The target is a conserved domain protein from Rhodospirillales.

Target sequence: MRTFTIADPEDGRLTRELGVLDLPGGGRLRIGTALLPAGARIPDAGASLHAGHELSVILSGRAETESGGEAAVIGGGMVSVIPAGEPHVAVVREEMRLVYFMLEPAS

Starting minibinder sequence: NSGNLSYEENVELIRKYAKSQKKFASRVVDFKSEEDKKAFFKKVDEIEEEYLKALEGKSNEEMRELVIEFVNKIYSLLPR

Predicted complex (target, then binder):
Amino acid sequence: MRTFTIADPEDGRLTRELGVLDLPGGGRLRIGTALLPAGARIPDAGASLHAGHELSVILSGRAETESGGEAAVIGGGMVSVIPAGEPHVAVVREEMRLVYFMLEPAS
Amino acid sequence: NSGNLSYEENVELIRKYAKSQKKFASRVVDFKSEEDKKAFFKKVDEIEEEYLKALEGKSNEEMRELVIEFVNKIYSLLPR
């Protein structure tokens, strides 16, 4: 059993990597936290996308989102799932804390 | 996203993103007037049409790249 302690990003960073697990078959699981300030637009321009699937447990806060052609509001008590390569954008309304899990493919 | 989307599925995806971006903009952008909102929507529609035409005759990889490019372009229109 491996454990990771949840800790906020430091030094004004938006994210903090807690650990990386190598997976059977060559993929990786990145585990980290985010602290997203109220009023932030993420990203600053265009939309974000990642090569991996992104799962996030939202601990607190609130954001208006657009992902995969669906607009939604996310907040504390939710789990979000963003499939690999799905463009997304968020506007943070209340300071958001989350734990993310990035499932990266073997390549 | 999927590398196996047909032409018709990619058309549907572009239409879905264009529609959703207008909905998102309506929620997050403080338009000065209904006229400014309509002008923004028209610009999204013009870009949508451009990319729907660009999909014709493309490989699966090219279509995926065009969809990503389209999404980045329409979301770059959002004012701060």

All structures and binding changes described here are computed predictions, not laboratory measurements.

In the first trial, incorporating N1Q, K16E and V71I into the binder is predicted to leave affinity about the same. On helix 1, K16 lies against the target's G69 and E70, whereas glutamate only grazes G69. I71, on helix 3, meets the target's P87 as valine does, and position 1 stays clear of the interface. Nearby contacts shift in both directions, and the starting design remains the current lead.

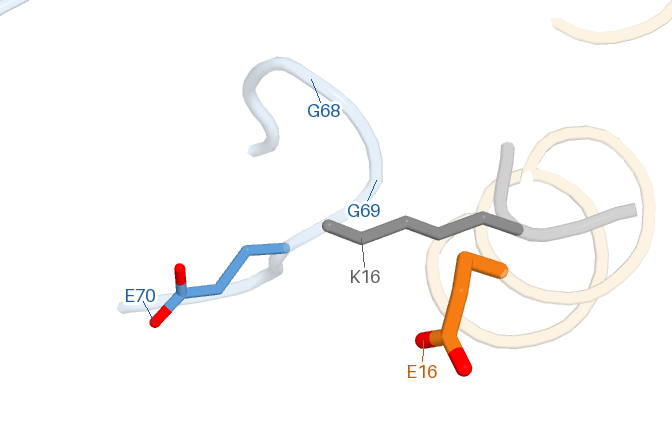
K16E near the target's G68, G69 and E70, with the old side chain in gray, the new in orange and target residues in blue. Dashes in these pictures mark polar contacts in a single prediction; only those that persist from model to model count as bonds in the text.

Introduced together, S2L, S20G and S76D are a predicted improvement for binding. G20 gives up the serine's hydrogen bonds to the target's E66 and G69, but may let helix 1 sit closer, since the binder's F24 now reaches the target's A90. On helix 3, D76 turns a glancing contact with the target's G46 into a hydrogen bond to its backbone, while L2, in a loop, brushes the target's G85. No single substitution can take the credit, and all three pass into the current lead.

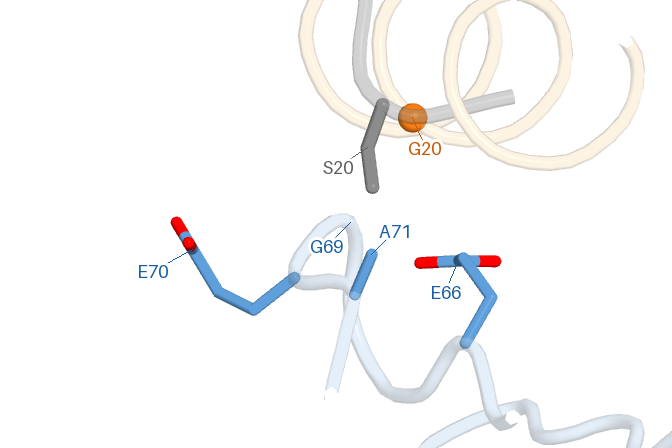
S20G beside the target's E66, G69, E70 and A71.

Once F24M is made, the modelled interaction with the target is severely undermined. F24 extends from helix 1 across the target's strand residues E64 to E66 and V89 to V91, whereas the methionine variant cannot be placed reliably on the target. A flexible chain, although hydrophobic, probably cannot cover this patch as a flat ring does. F24 is retained.

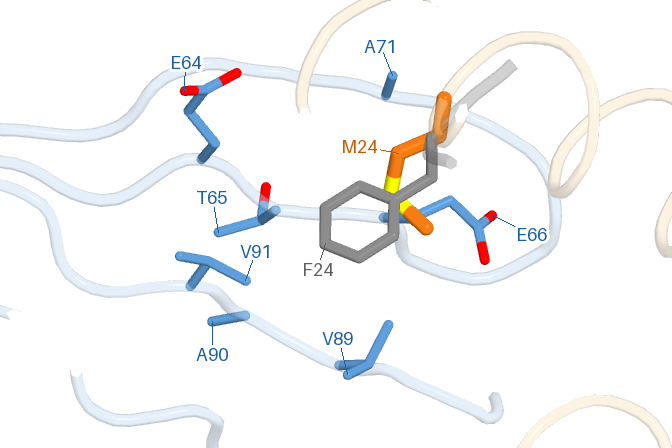
F24M, laid onto the earlier design's pose, with the target's E64 to E66 and V89 to V91.

All told, the variant with F24Y, V71I and R80I is predicted to bind far more weakly. No dependable complex emerges. Tyrosine keeps the ring but adds a hydroxyl that the patch around the target's V89 and V91 may not accommodate. However, R80I also removes the terminal residue that hydrogen bonds to the backbone of the target's D44, so the cause is not isolated. The set is discarded.

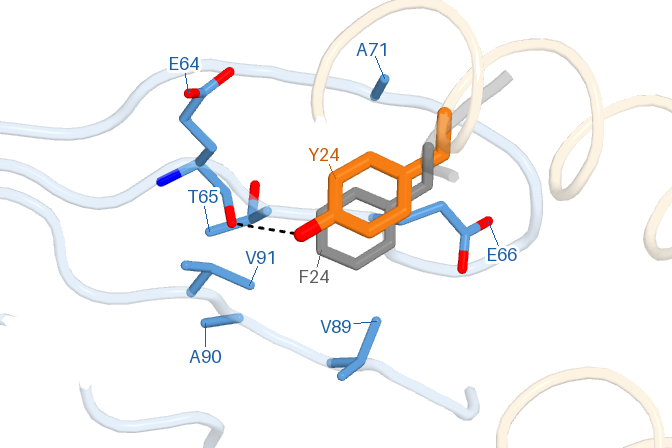
F24Y with the target's E64 to E66 and V89 to V91.

Upon Q21H, the complex is expected to form far more readily. The glutamine on helix 1 has no lasting contact with the target, but histidine rests against the target's E66 and hydrogen bonds to it, with a backbone hydrogen bond as well. A compact ring that can donate a hydrogen bond plausibly suits this carboxylate. The binder's K16 also gains a salt bridge to the target's E70, and H21 joins the current lead.

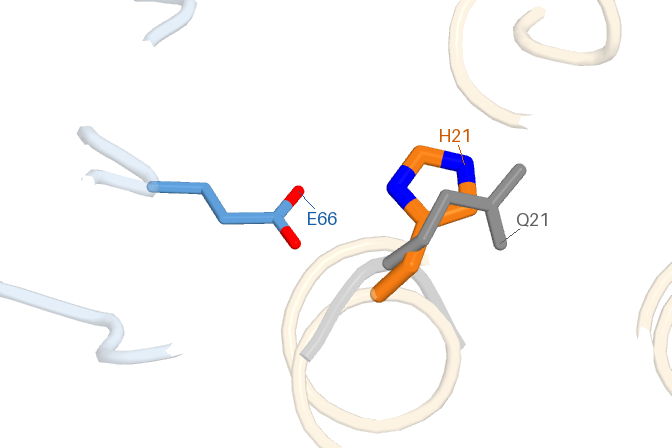
Q21H beside the target's E66.

Incorporating V28H and R80K is predicted to reduce affinity sharply. V28, on helix 1, fits against the target's E64 and V91, while histidine hydrogen bonds to E64 but leaves V91. The binder's F24 also loses V91, and its R27 loses a salt bridge to E64, suggesting that the larger polar ring disturbs its neighbours. K80 drops the bond to the target's D44. Neither substitution is kept.

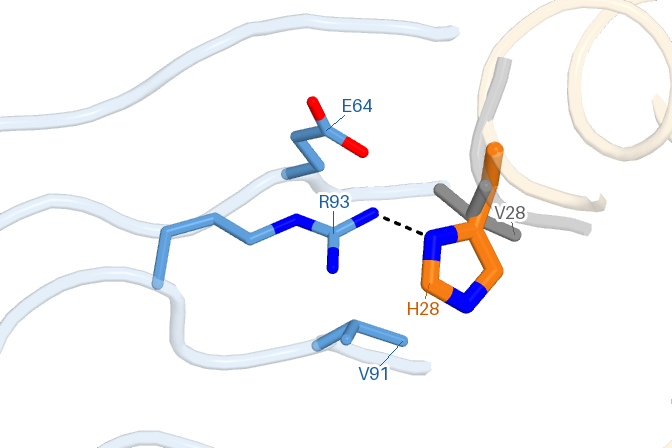
V28H with the target's E64, V91 and R93.

Introduced into the current lead, R27K and D76S are a major setback for predicted binding. Lysine preserves the positive charge on helix 1 but not the salt bridge, only skimming the target's E64 and nearby strand residues. S76 forfeits the hydrogen bond to the target's G46. Both helices thus lose an attachment, either of which could matter, and the pair is rejected.

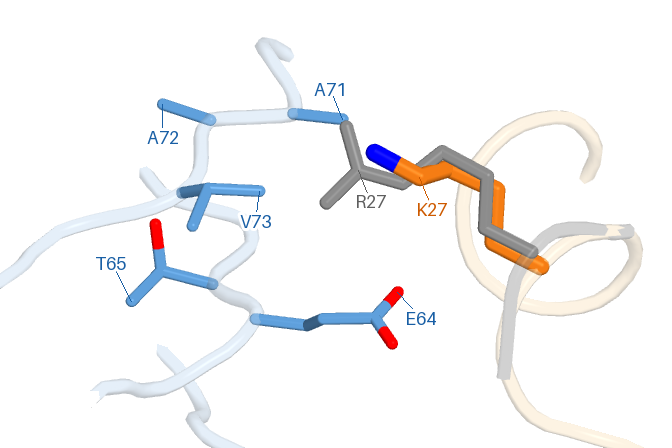
R27K near the target's E64, T65, A71 and V73.

Once R27M and K38E are made, the computed interaction is strengthened. Methionine trades the salt bridge with the target's E64 for close contact with E64 and A71, and the binder's K23 also settles against A71. An exposed ion pair may be worth less here than a snug nonpolar fit. Position 38, on helix 2, is away from the target before and after, so M27 is the likelier cause, although both substitutions enter the current lead.

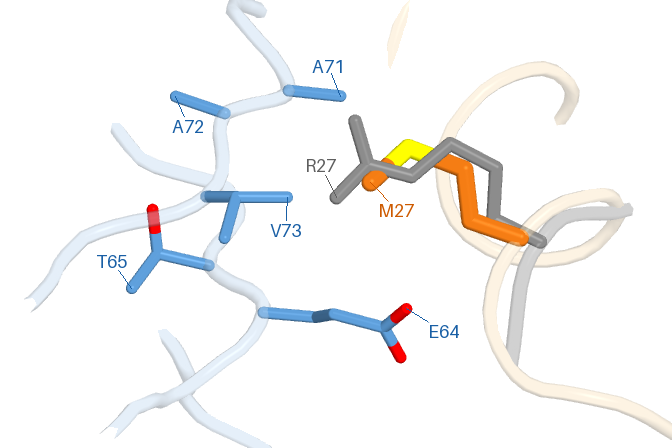
R27M near the target's E64, T65, A71 and V73.

All told, the N10A variant binds much more weakly in the prediction. Neither residue at this helix 1 position steadily contacts the target, yet the binder's K16 loses the target's E70, and its I68 loses the target's L49. Local contacts do not explain this, though the asparagine may help position the binder's helices. N10 stays.

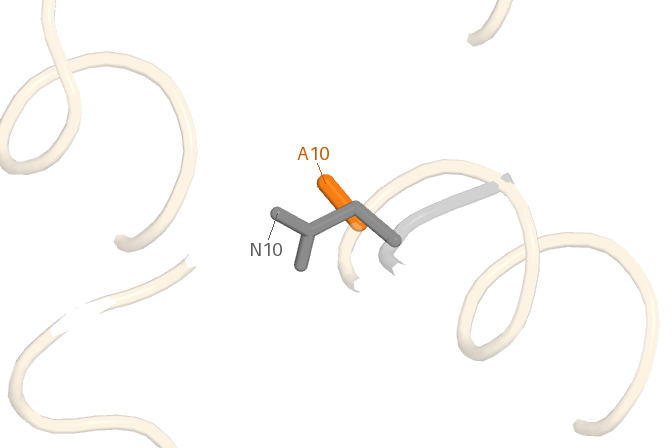
N10A, with no target residue close enough to be drawn.

Upon H21R and Y75S, the modelled complex forms less readily. R21 keeps the backbone hydrogen bond with the target's E66 and adds a salt bridge, but lacks the histidine's close fit. On helix 3, Y75 spans the target's G46, A47, E66, H88 and V89, of which serine retains only G46, although the backbone bond to R41 survives. The new ion pair apparently does not make up for the lost ring contacts, and the current lead is unchanged.

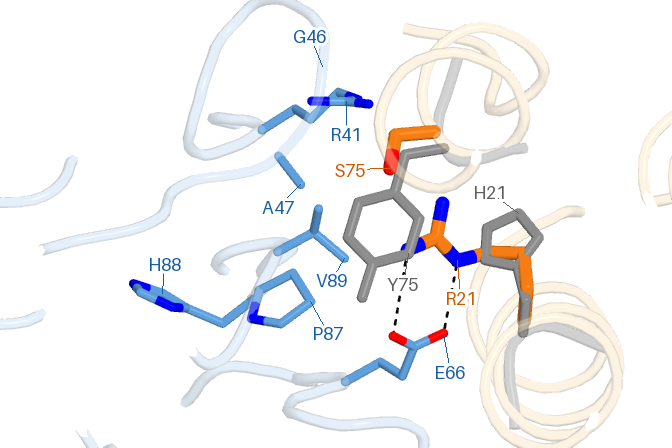
Y75S and H21R with the target's R41, G46, A47, E66, H88 and V89.

Incorporating M27R, N60P and V71I is expected to lower affinity greatly. Arginine restores the salt bridge to the target's E64 and adds a backbone hydrogen bond with R93, but gives up A71. I71 still meets the target's P87. Position 60 makes no target contact, but proline could perturb helix 3, so the result only loosely supports methionine at 27. None of these is adopted.

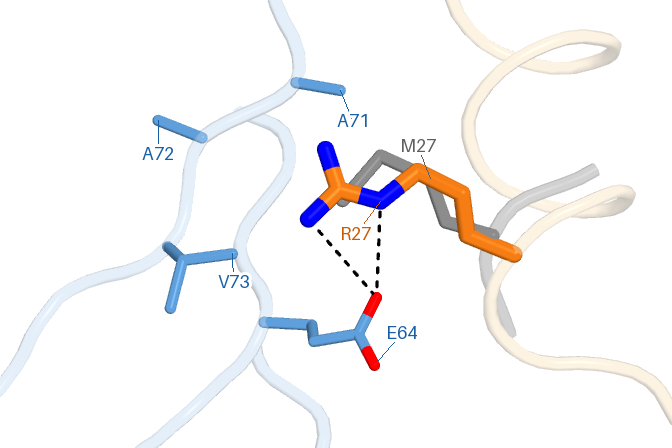
M27R near the target's E64, A71, A72 and V73.

Introduced as a pair, L2S and D76S are a large predicted setback for binding. These reversions remove the light touch on the target's G85 and the hydrogen bond to its G46, and the binder's I68 and N72 lose contacts with the target's L49 and G46. This second loss involving D76S suggests that aspartate secures helix 3 against the target's loop, though it is not tested alone. L2 and D76 remain.

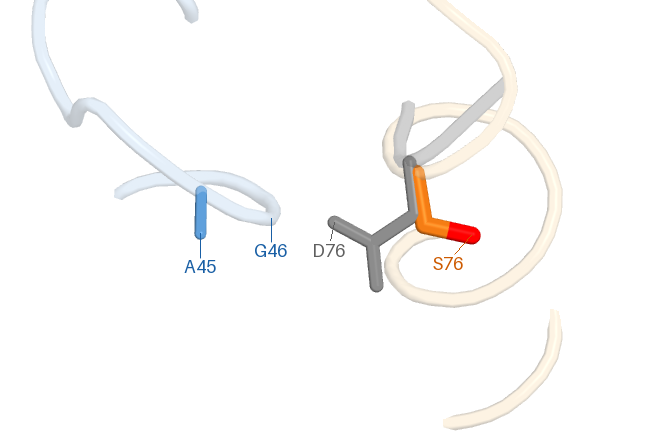
D76S beside the target's A45 and G46.

Once L2S and H21Q are made, the predicted interaction is greatly weakened. S2 leaves the target's G85, Q21 no longer holds its E66, and the salt bridge from the binder's K16 to the target's E70 disappears. This largely mirrors the effect of Q21H and points to the histidine, although L2S may contribute. Both reversions are dropped.

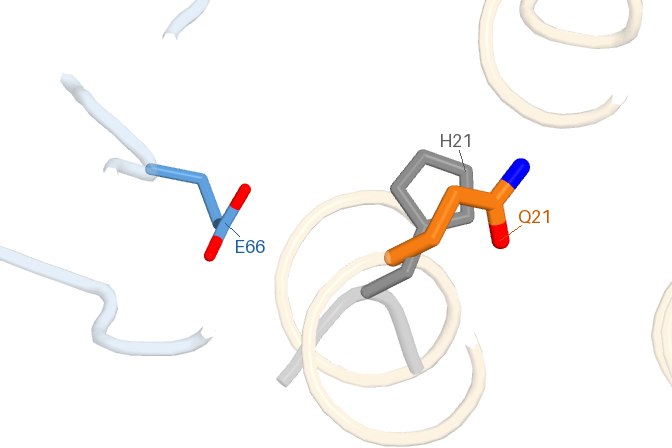
H21Q beside the target's E66.

All told, the variant carrying V44I and V71I is predicted to bind about as well as the current lead. Position 44, on helix 2, stays off the interface, and I71 rests on the target's P87 just as valine does, so the extra carbon seems tolerated. New hydrogen bonds from the binder's Y17 to the target's G68 and P87 backbone, and from its Y75 to E66, bring no clear gain. The valines are kept.

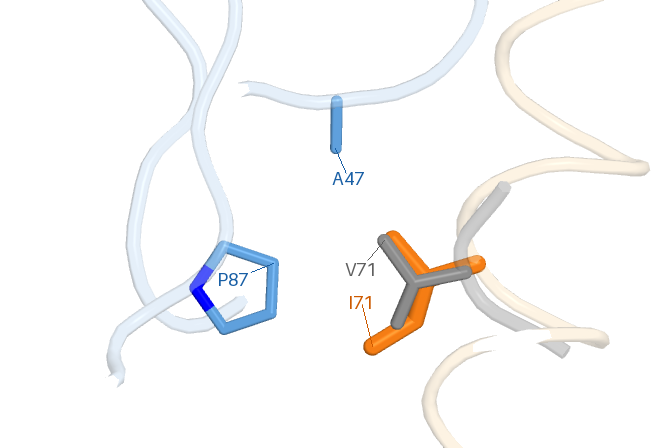
V71I with the target's A47 and P87.

Upon H21F and V28I, the complex is expected to form much less readily. Phenylalanine offers a ring without a side-chain hydrogen bond donor and scarcely reaches the target's E66, and the binder's K16 again loses the target's E70. I28 preserves the valine's contacts with the target's E64 and V91. Position 21 is therefore the likelier cause, and neither substitution is carried forward.

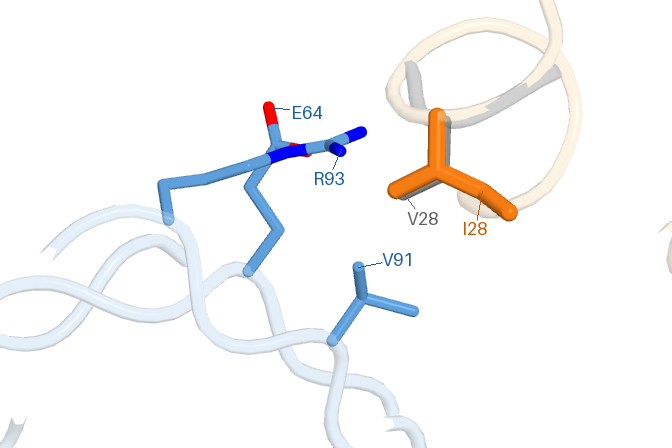
V28I with the target's E64, V91 and R93.

Incorporating L2M, V28L and Y75D is predicted to cut affinity severely. The variant has no trustworthy binding orientation, so its contacts cannot be read. Aspartate removes the broad ring at 75 and would put a negative charge near the target's E66, a plausible cause, though the differently shaped L28 or M2 could contribute. The current lead stands.

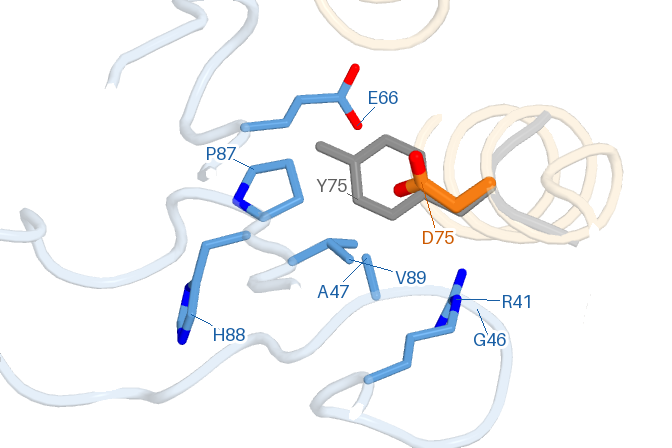
Y75D with the target's R41, G46, A47, E66, H88 and V89.

Introduced alone, N72T is a neutral change for predicted binding. On helix 3, asparagine lies against the target's G46 and hydrogen bonds to the backbone of A47, whereas threonine only brushes G46. That bond appears dispensable, perhaps because the binder's Y75 and D76 hold the same loop. With nothing gained, N72 stays.

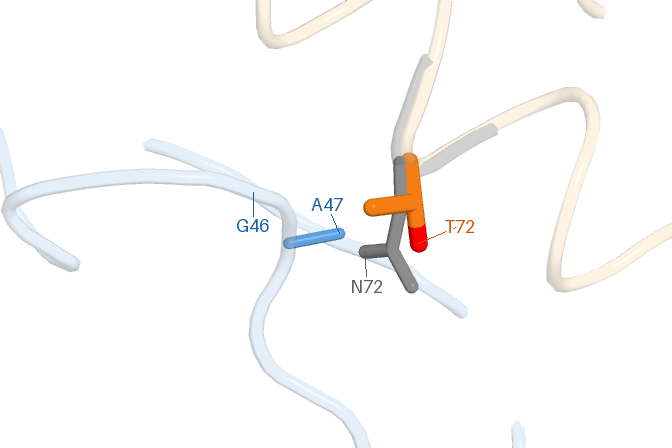
N72T beside the target's G46 and A47.

Once L2I, N72D and Y75F are made, the computed interaction is badly undermined. I2 leaves the target's G85, and D72 barely reaches its A47. F75 keeps most of the tyrosine's contacts but loses the target's H88 and the backbone bond to R41, while the binder's D76 loses its bond to G46. Since threonine is tolerated at 72, the added charge near D76 or the missing hydroxyl at 75 may matter more than the lost asparagine. The set is rejected.

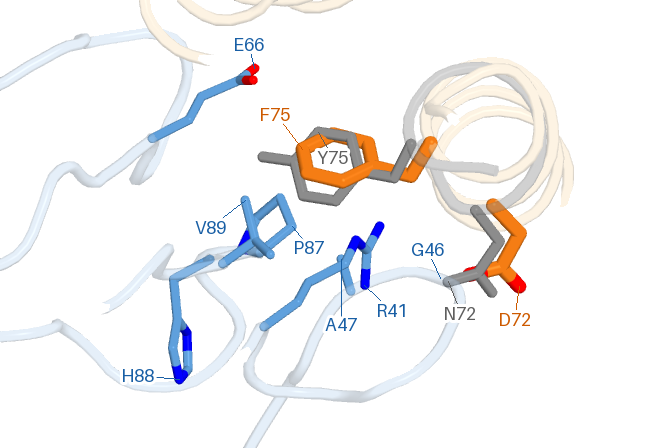
Y75F and N72D with the target's R41, G46, A47, E66, H88 and V89.

All told, the F24V variant is predicted to bind far more weakly. In the current lead, F24 covers the target's E64 to E66, A71, V89 and V91, and with valine no credible complex is obtained. As with methionine, hydrophobicity alone seems insufficient without the ring's size and shape, so F24 is kept.

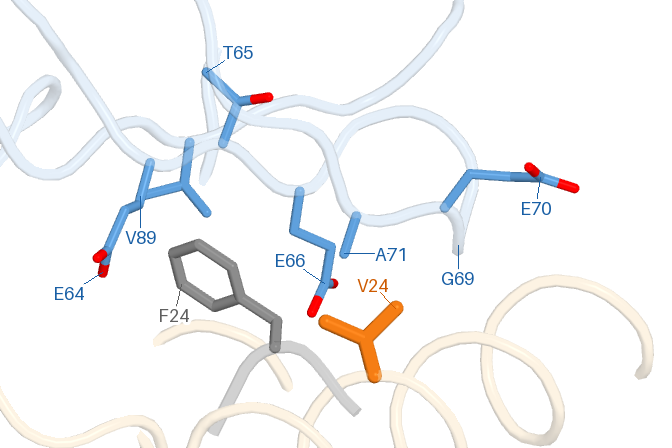
F24V with the target's E64 to E66, A71 and V89.

The best design overall carries S2L, S20G, Q21H, R27M, K38E and S76D. It has a confidently modelled interface and is predicted to bind far better than the starting design.

Final sequence: NLGNLSYEENVELIRKYAKGHKKFASMVVDFKSEEDKEAFFKKVDEIEEEYLKALEGKSNEEMRELVIEFVNKIYDLLPR

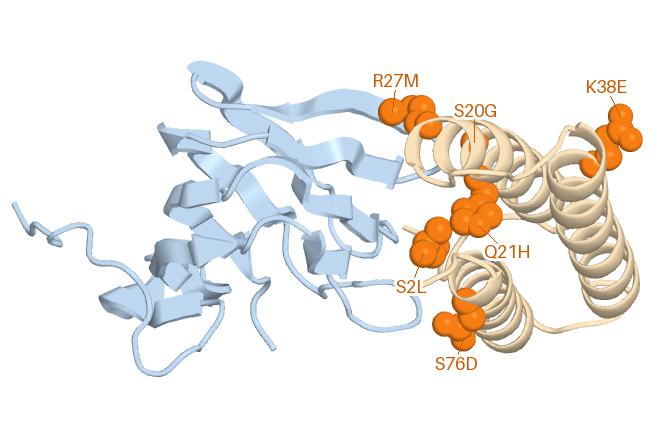
The final complex, with the target in pale blue, the binder in pale orange and side chains that differ from the start as orange spheres.

On helix 1, the predictions favor a binder with phenylalanine at 24, over the target's E64 to E66, V89 and V91, and histidine at 21, where ring contact and hydrogen bonding both engage E66. These positions have the firmest evidence, from single substitutions. Combined substitutions suggest methionine at 27, against the target's E64 and A71, and a small nonpolar residue at 28, against V91. The binder's K16 and Y17 extend the contact to the target's G68 to E70.

On helix 3, the predictions favor tyrosine at 75, bridging the target's G46 and A47 loop and its strands, and aspartate at 76, bonded to the G46 backbone, although neither is varied alone. Position 71 accepts valine or isoleucine against the target's P87, and position 72 accepts asparagine or threonine. The changes to avoid are replacing F24 or H21, shrinking or charging position 75, and removing N10 merely because it lies off the interface. Positive charge placed opposite the target's glutamates brings no evident predicted benefit at 21 or 27, where close fit appears to count for more.